The starting design is a nanobody that lays its CDR3 loop across strands and neighbouring loops of its target, a DUF6881 domain-containing protein from Pseudomonadota, while CDR2 meets a helix. Nothing here has been assayed: all structures and effects on binding are computed.

Target: MEYIDVEWLHQDSNEPVRLVSELDHRRYEIRKLEFFSGGKVGFASQDRNSPGTELGNAEVPSLTEINESLEFNGISISSQTFEILWAAHAVPAA

Starting nanobody: QVKLEESGGGSVQAGGSLRLSCAASGHTFSVYYMGWFRQVPGKEREGVARINTTLGTTWYADSVRDRFTISQDNAKNTVYLQMNSLKLEDTAIYYCTLSRGPPGFLSPGNYVWGQGTQVTVSS

Here is the predicted structure of the unmutated complex.
Amino acid sequence: MEYIDVEWLHQDSNEPVRLVSELDHRRYEIRKLEFFSGGKVGFASQDRNSPGTELGNAEVPSLTEINESLEFNGISISSQTFEILWAAHAVPAA
Amino acid sequence: QVKLEESGGGSVQAGGSLRLSCAASGHTFSVYYMGWFRQVPGKEREGVARINTTLGTTWYADSVRDRFTISQDNAKNTVYLQMNSLKLEDTAIYYCTLSRGPPGFLSPGNYVWGQGTQVTVSS
Repeated sequence: MEYIDVEWLHQDSNEPVRLVSELDHRRYEIRKLEFFSGGKVGFASQDRNSPGTELGNAEVPSLTEINESLEFNGISISSQTFEILWAAHAVPAA
Repeated sequence: QVKLEESGGGSVQAGGSLRLSCAASGHTFSVYYMGWFRQVPGKEREGVARINTTLGTTWYADSVRDRFTISQDNAKNTVYLQMNSLKLEDTAIYYCTLSRGPPGFLSPGNYVWGQGTQVTVSS
């Protein structure tokens, strides 16, 4: 498992400003959080997801490729960091 | 609103070639990705090839590397997939996509998807 945390610099309120993903060995997303500028957080997993957030259906590129764009700033994170974020945000909207 | 116009599909004998085209309009993104996914009925969609249209960086699935080439004409907002040495297993529906970030990383609902183009390879 690999865990990434990617900041996305843009002005489009319909796209997330931060994406946090758990990747399997094929680099497909198993779980994901999407953070939006208005404070909304979307989540997705194999069994459930919030409206408007879905697991990707393709191999996620390396952080090197992602970071080639100046709009993205991605880093690797630990599984422990991911689980803290998941526990805090992967809940039904109130 | 972003619009994709796809062309170039059809039938061909094994060993033959086809060229797919996809023209994008209605966007002003400074960085975006275009490319193709393909789907065989009963299987998951798989990424085939993509290009970062600003940086020119390309990626290919291992199954098509060295046989398929993705290229672009930025003046026309168009990408091309040259498919050479086609095999029976290349038979699929090919979907052009446009996304503001790398495919697989963003939610698929945020991609722009073409209507799909049938490619059929026969012996």

Numbering runs sequentially along each chain. Binder F105 rests among hydrophobic target side chains, while binder R50, R100, S107 and N110 reach acidic ones. Each variant makes swaps in the incumbent, the best binder design so far.

Binder R100 lies against target W8 and salt-bridges to target D12; binder F105 contacts target V6, L19, V60 and F72. Say we engineer R100E+F105V: gain, loss, or no real change in binding?

Prediction: Loss. No reliable binding pose emerges. A negative charge near target D12 and a smaller hydrophobic anchor could both contribute.

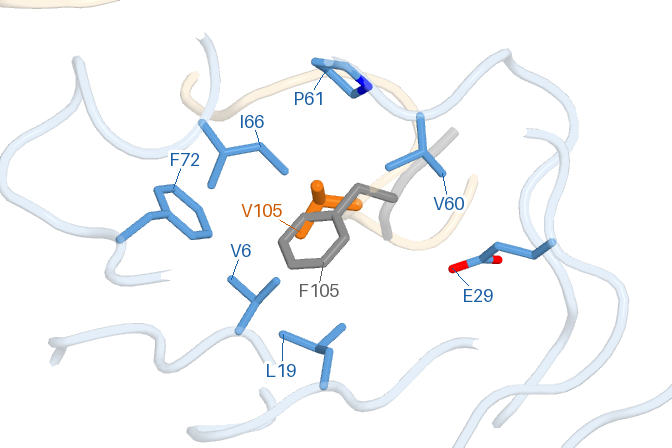
F105V beside target V6, L19, V60 and F72, with the old side chain gray, the new one orange and target residues blue. Throughout, dashed lines are the polar contacts of just the one model drawn; some don't hold up in repeat predictions, and the text doesn't count them.

Binder R50 touches target P61 and salt-bridges to target E65; binder P108 rests on target E54, G56 and N57. Would one expect R50F+P108G to bind less well than the incumbent?

Prediction: No, comparable binding is expected. Both new residues only graze the target, but fresh hydrogen bonds, from binder Y33 to target E65 and from the binder's R45 backbone to target N57, may offset the losses. The incumbent stays.

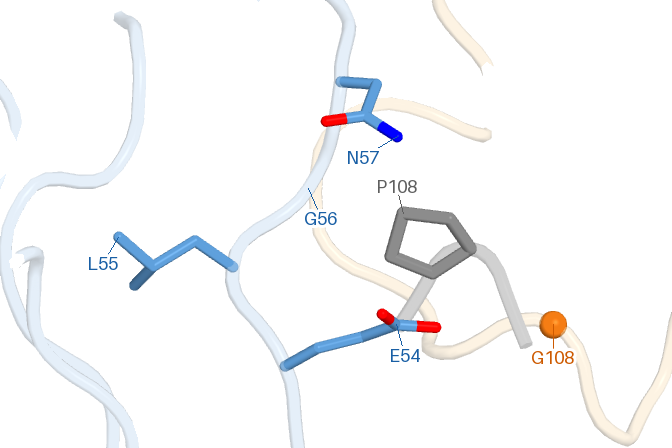
P108G beside target E54, G56 and N57.

Binder S107 hydrogen-bonds to target E34 and the backbone of target E54. What is the binding outcome of S107Y?

Prediction: A reduction, with no dependable pose. Tyrosine keeps a hydroxyl but probably holds it too far out to reproduce serine's bonds.

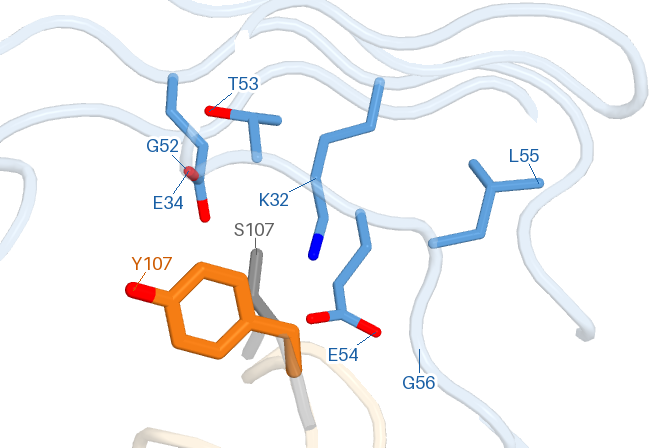
S107Y beside target K32, E34 and E54.

Binder Y33, in CDR1, grazes target E65, and binder N110 hydrogen-bonds to target E15. Could you say whether Y33K+N110Y is favourable for binding?

Prediction: No, strongly unfavourable. The nanobody cannot be placed with confidence. Losing one ring or crowding target E15 with another might be responsible.

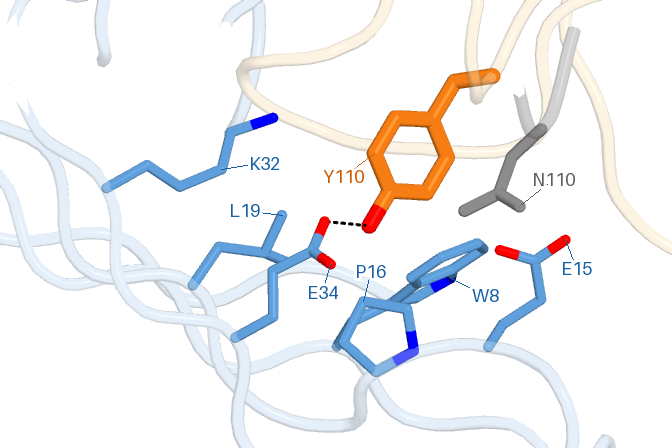
N110Y beside target W8, E15 and E34.

Binder L55, in CDR2, leans on target E68, while binder R100 meets target W8 and D12. Say we introduce L55K+R100S: gain, loss, or no real change?

Prediction: Loss. Although lysine could in principle pair with target E68, no convincing complex forms. Lost packing at either position may matter.

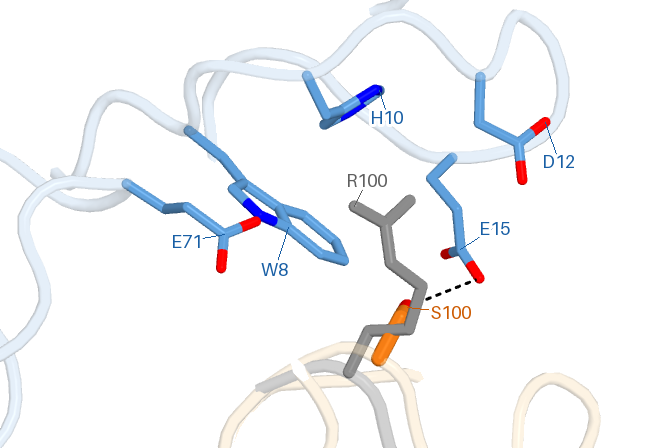
R100S beside target W8, D12 and E71.

Binder R100 pairs with target D12, and binder S107 bonds to target E34 and E54. Would one anticipate weaker binding from R100S+S107Y?

Prediction: Yes, much weaker, and the pose is uncertain. The swaps plausibly remove separate polar attachments of CDR3 at once.

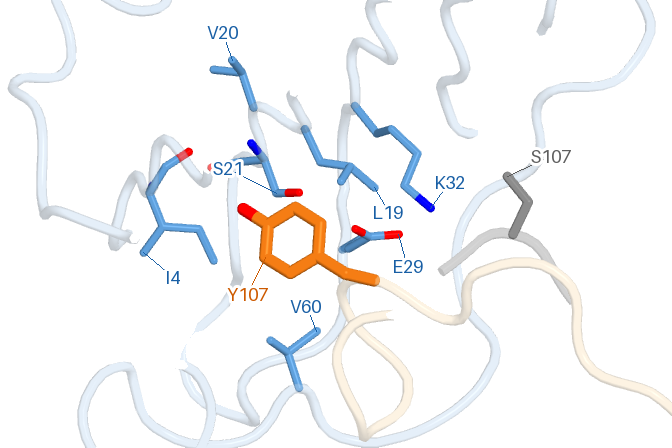
S107Y, with the variant laid onto the earlier design's pose, shown with target L19, K32 and V60.

Binder P108 sits against the target loop carrying E54, G56 and N57. What does P108G alone do to binding?

Prediction: A reduction, without a settled pose. Glycine probably sacrifices both packing and loop stiffness. Its tolerance alongside R50F suggests that contacts gained elsewhere can cover the cost.

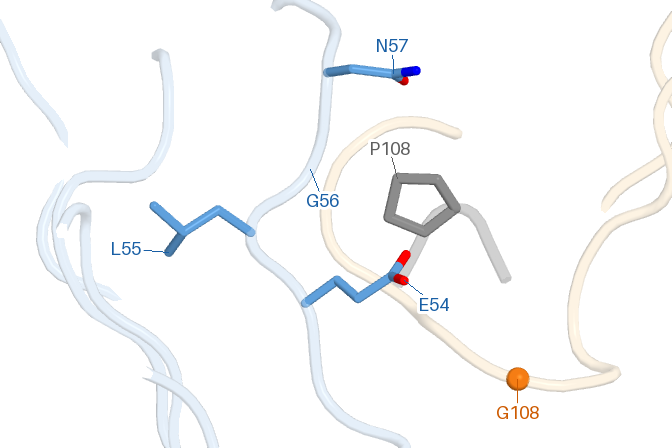
P108G, overlaid on the earlier design's pose, near target E54, G56 and N57.

Binder G104 skims target E29 and the stretch from G56 to V60; binder S107 bonds to target E34 and E54. Is G104N+S107D a favourable change?

Prediction: No, highly unfavourable. No trustworthy pose results. Asparagine may crowd the target loop, while aspartate brings negative charge toward glutamates.

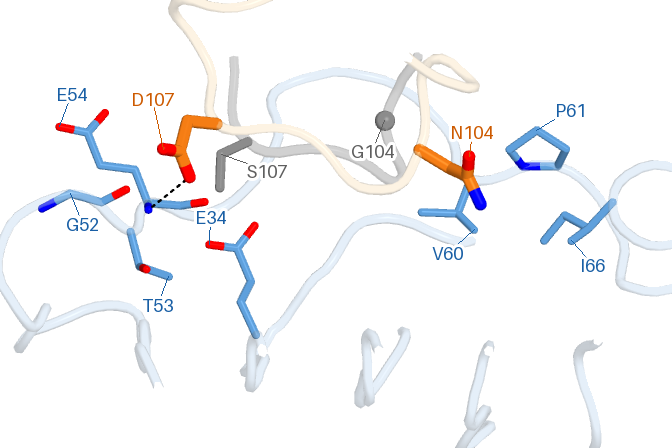
G104N+S107D beside target E34, E54 and V60.

Binder L106 rests on target W8, next to binder S107 and its bonds to target E34 and E54. Say we build L106F+S107D: gain, loss, or no real change?

Prediction: Loss, with the placement unresolved. Repulsion of the aspartate is again plausible, though the larger ring could share the blame.

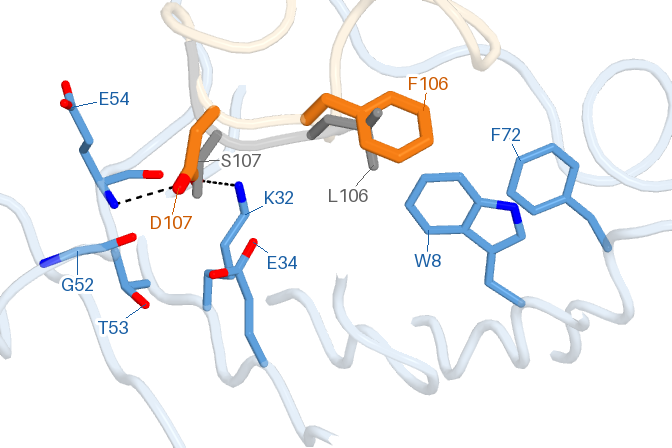
L106F+S107D beside target W8, E34 and E54.

Binder R100 combines packing on target W8 with a salt bridge to target D12. Would one expect R100M to bind less well than the incumbent?

Prediction: No, better binding is expected, and this variant becomes the incumbent. Methionine lies against both target residues, suggesting that a long, flexible side chain can serve here without the salt bridge.

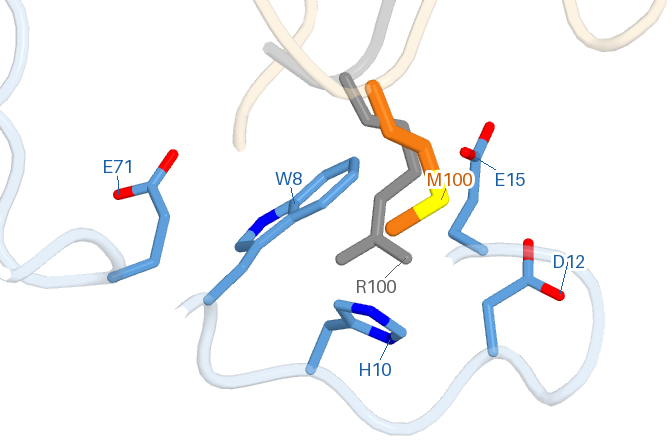
R100M beside target W8, H10 and D12.

Binder F105 now contacts target L19, V60, P61, I66 and F72, and the backbone of binder G109 bonds to target E54. What is the binding outcome of F105L+G109S?

Prediction: An improvement, and both swaps carry forward. Leucine fits against target V6, L19 and V60 and keeps the backbone bond to target K32; serine adds a side-chain bond to target E54. Binder Y33 and T57 gain bonds to target E65, while binder M100 loses its packing. The nanobody seems to reseat itself, and neither swap can be credited alone.

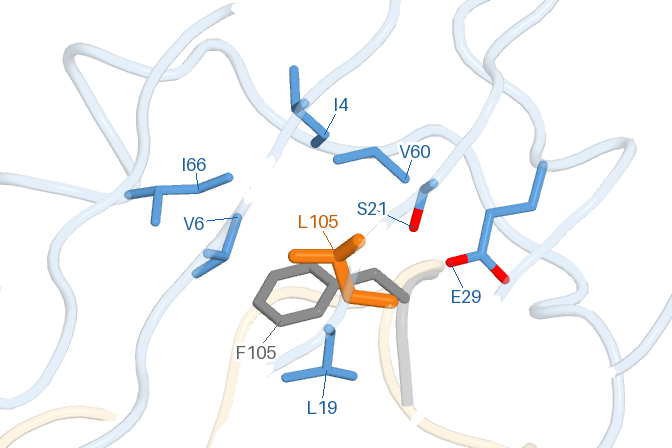
F105L beside target V6, L19, V60 and I66.

Binder G104 still brushes target E29, G56, N57, A58 and V60. Could you say whether G104S favours binding?

Prediction: No, it is strongly unfavourable and leaves no clear pose. Even a small side chain may not fit, or the loop may need a backbone shape that glycine adopts most easily.

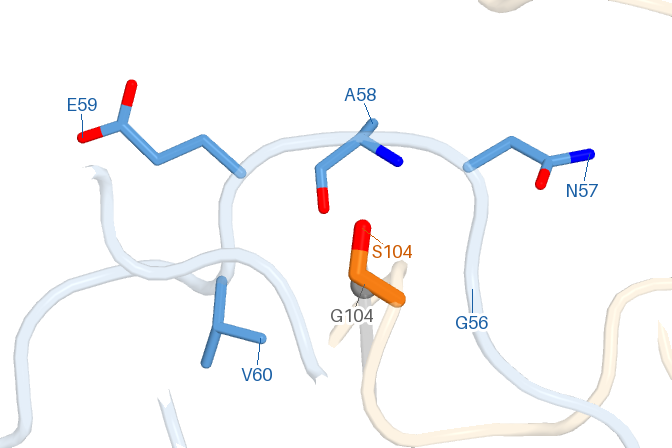
G104S beside the target stretch from G56 to V60.

Binder L105 nestles against target V6, L19 and V60, and binder S109 bonds to target E54. Say we make L105Y+S109R: gain, loss, or no real change?

Prediction: A large loss, with no credible arrangement of the complex. Both replacements are bulkier, and crowding may outweigh any attraction between arginine and target E54.

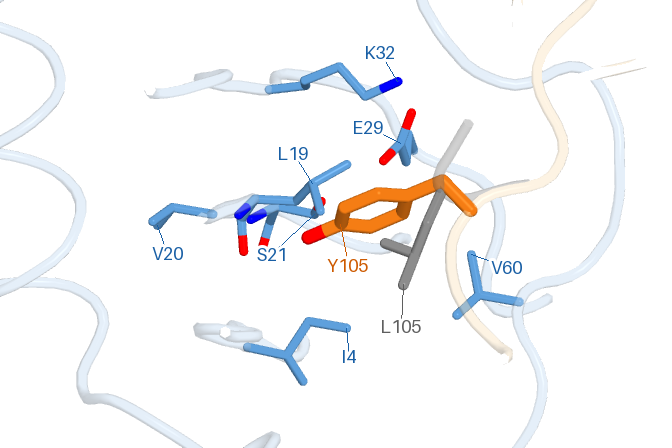
L105Y, superimposed on the earlier design's pose, near target L19, S21, E29 and V60.

Binder Y33 now touches target P61 and hydrogen-bonds to target E65. Would one anticipate weaker binding from Y33F?

Prediction: Yes, weaker. Phenylalanine keeps no stable contact, and binder S109 also loses a bond to target E54. Since only a hydroxyl is removed, its bond to the target helix probably helps seat the nanobody.

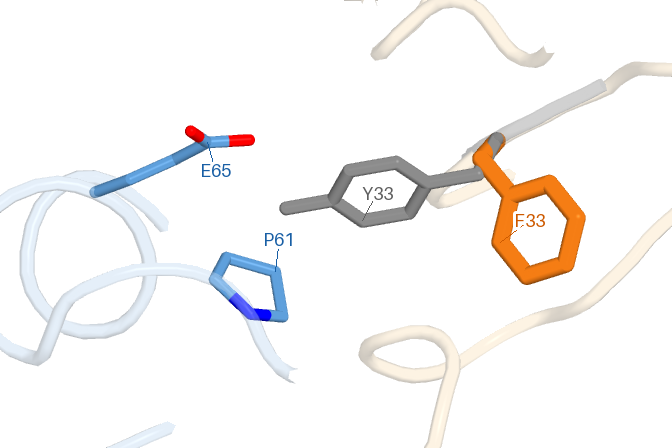
Y33F beside target P61 and E65.

Binder R50 salt-bridges to target E65, and binder L105 contacts target V6, L19 and V60. What happens to binding with R50P+L105I?

Prediction: No meaningful shift, so the incumbent stays. Proline makes no lasting contact, and isoleucine retains only target V60 and the backbone bond to target K32. New contacts, including a backbone bond between binder G47 and target N57, may compensate.

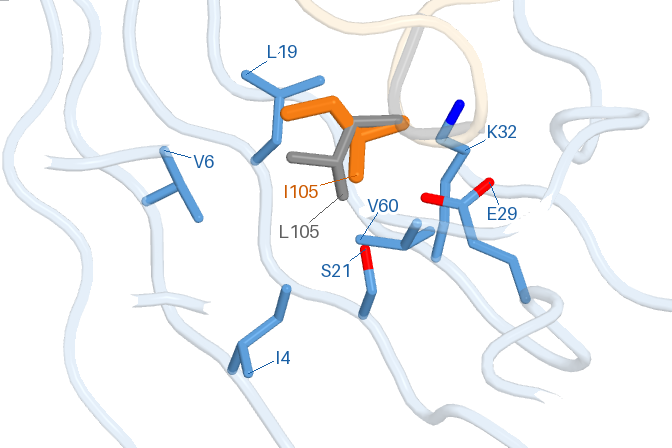
L105I beside target V6, L19, K32 and V60.

Binder G104 lightly touches the target loop around A58, while binder L105 meets target V6, L19 and V60. Is G104L+L105I favourable for binding?

Prediction: No, very unfavourable, and the binding mode is undefined. Isoleucine is tolerated alongside R50P, whereas G104S alone is costly, so replacing glycine is the likelier cause.

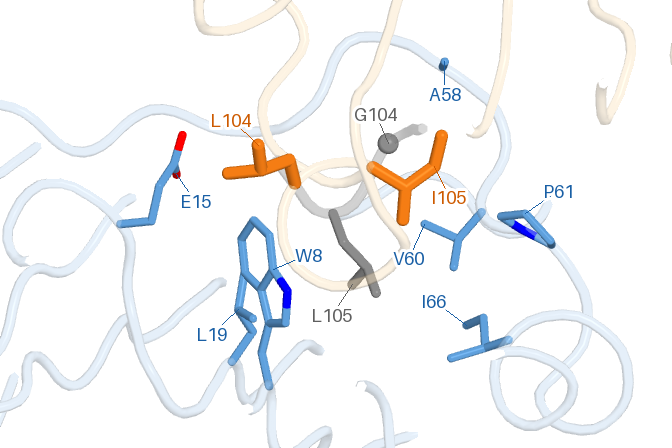
G104L+L105I, laid onto the earlier design's pose, near target L19, A58 and V60.

Binder V31, in CDR1, grazes target S69; binder W59, in CDR2, packs against and hydrogen-bonds to target E59. Say we engineer V31I+W59T: gain, loss, or no real change?

Prediction: A large loss. Isoleucine finds no consistent partner, and threonine scarcely reaches target E59. Losing tryptophan's broad ring and bond donor is the likelier explanation, though neither swap is tested alone.

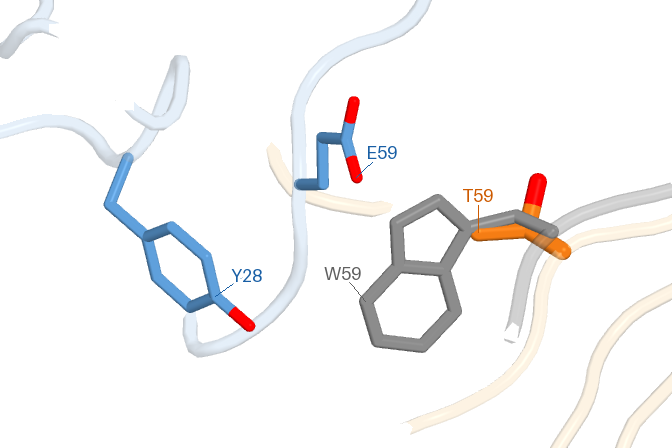
W59T beside target Y28 and E59.

Binder M100 now only brushes target E71 and F72, while binder N110 bonds to target E15. Would one expect M100R+N110S to bind less well than the incumbent?

Prediction: No, better binding is expected, and both swaps are kept. The restored arginine rests on target W8 and salt-bridges to target E71 instead of D12. Serine hardly reaches target E15, but binder Y111 gains a bond to target N57. Arginine may suit the altered loop, although its effect cannot be separated from serine's.

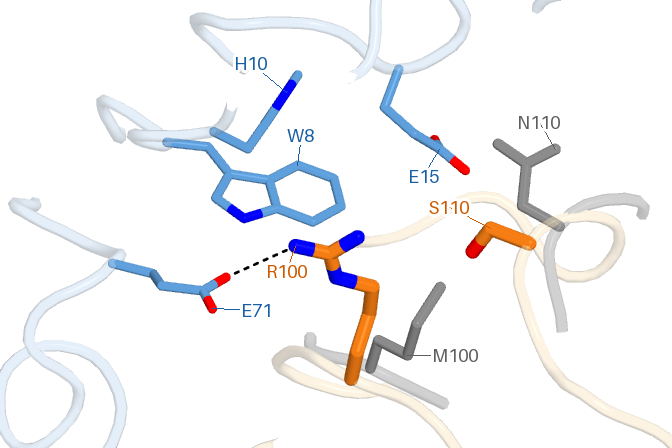
M100R+N110S beside target W8, E15 and E71.

Binder Y33 lies on target P61 and bonds to target E65; binder L105 sits against target V6, L19 and V60. What is the binding outcome of Y33Q+L105N?

Prediction: A large reduction. Glutamine only skims target E65. Asparagine gains hydrogen bonds to target S21 and E29 but loses target V6. The new bonds probably cannot repay the cost of burying a polar group and losing the tyrosine contacts.

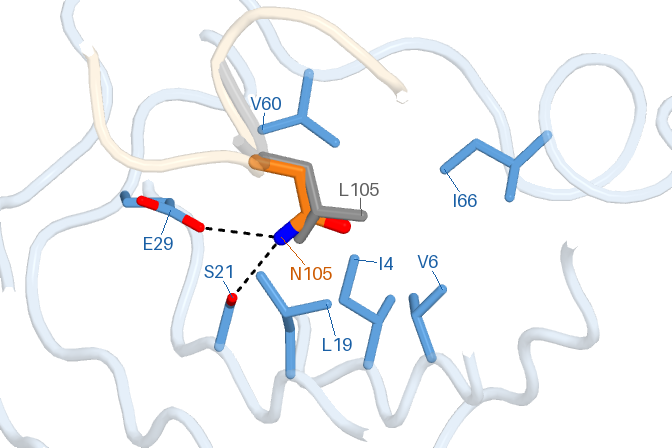
L105N beside target L19, S21, E29 and V60.

The best design overall differs from the start by F105L+G109S+N110S, position 100 having returned to arginine. It is predicted to bind far better than the starting nanobody, with moderate confidence in the modelled interface.

Final nanobody: QVKLEESGGGSVQAGGSLRLSCAASGHTFSVYYMGWFRQVPGKEREGVARINTTLGTTWYADSVRDRFTISQDNAKNTVYLQMNSLKLEDTAIYYCTLSRGPPGLLSPSSYVWGQGTQVTVSS

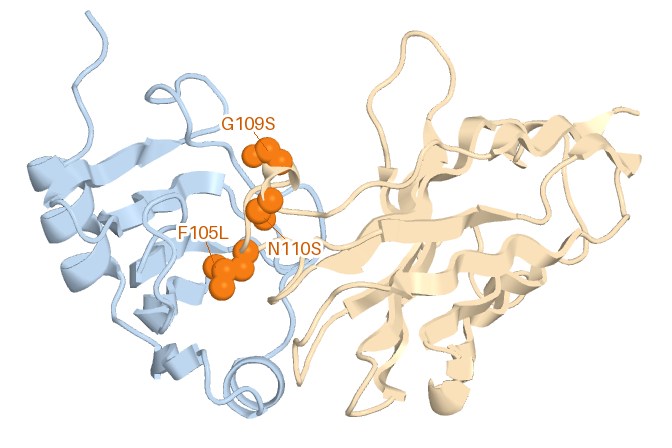
The whole final complex, with the target pale blue, the binder pale orange and the side chains that differ from the start as orange spheres.

The predictions favour a hydrophobic CDR3 centre surrounded by partners for the target's glutamates. Binder L105 covers target V6, L19 and V60, flanked by binder P102 on target P61, I66 and F72 and binder L106 on target W8. Around them, the preferred binder residues are glycine at 104, proline at 108, and serines at 107 and 109 that supply bonds to target E34 and E54. Binder position 100 suits a long side chain, methionine or arginine depending on its neighbours.

Outside CDR3, the predictions favour keeping the hydroxyl of binder Y33 for target E65 and, less certainly, binder W59 against target E59; binder R50 appears more replaceable. They argue against adding a side chain at binder position 104 or bulk at 107. On the weaker evidence of combined swaps, they also discourage acidic residues at 100 or 107, polar ones at 105 and large ones at 109 or 110.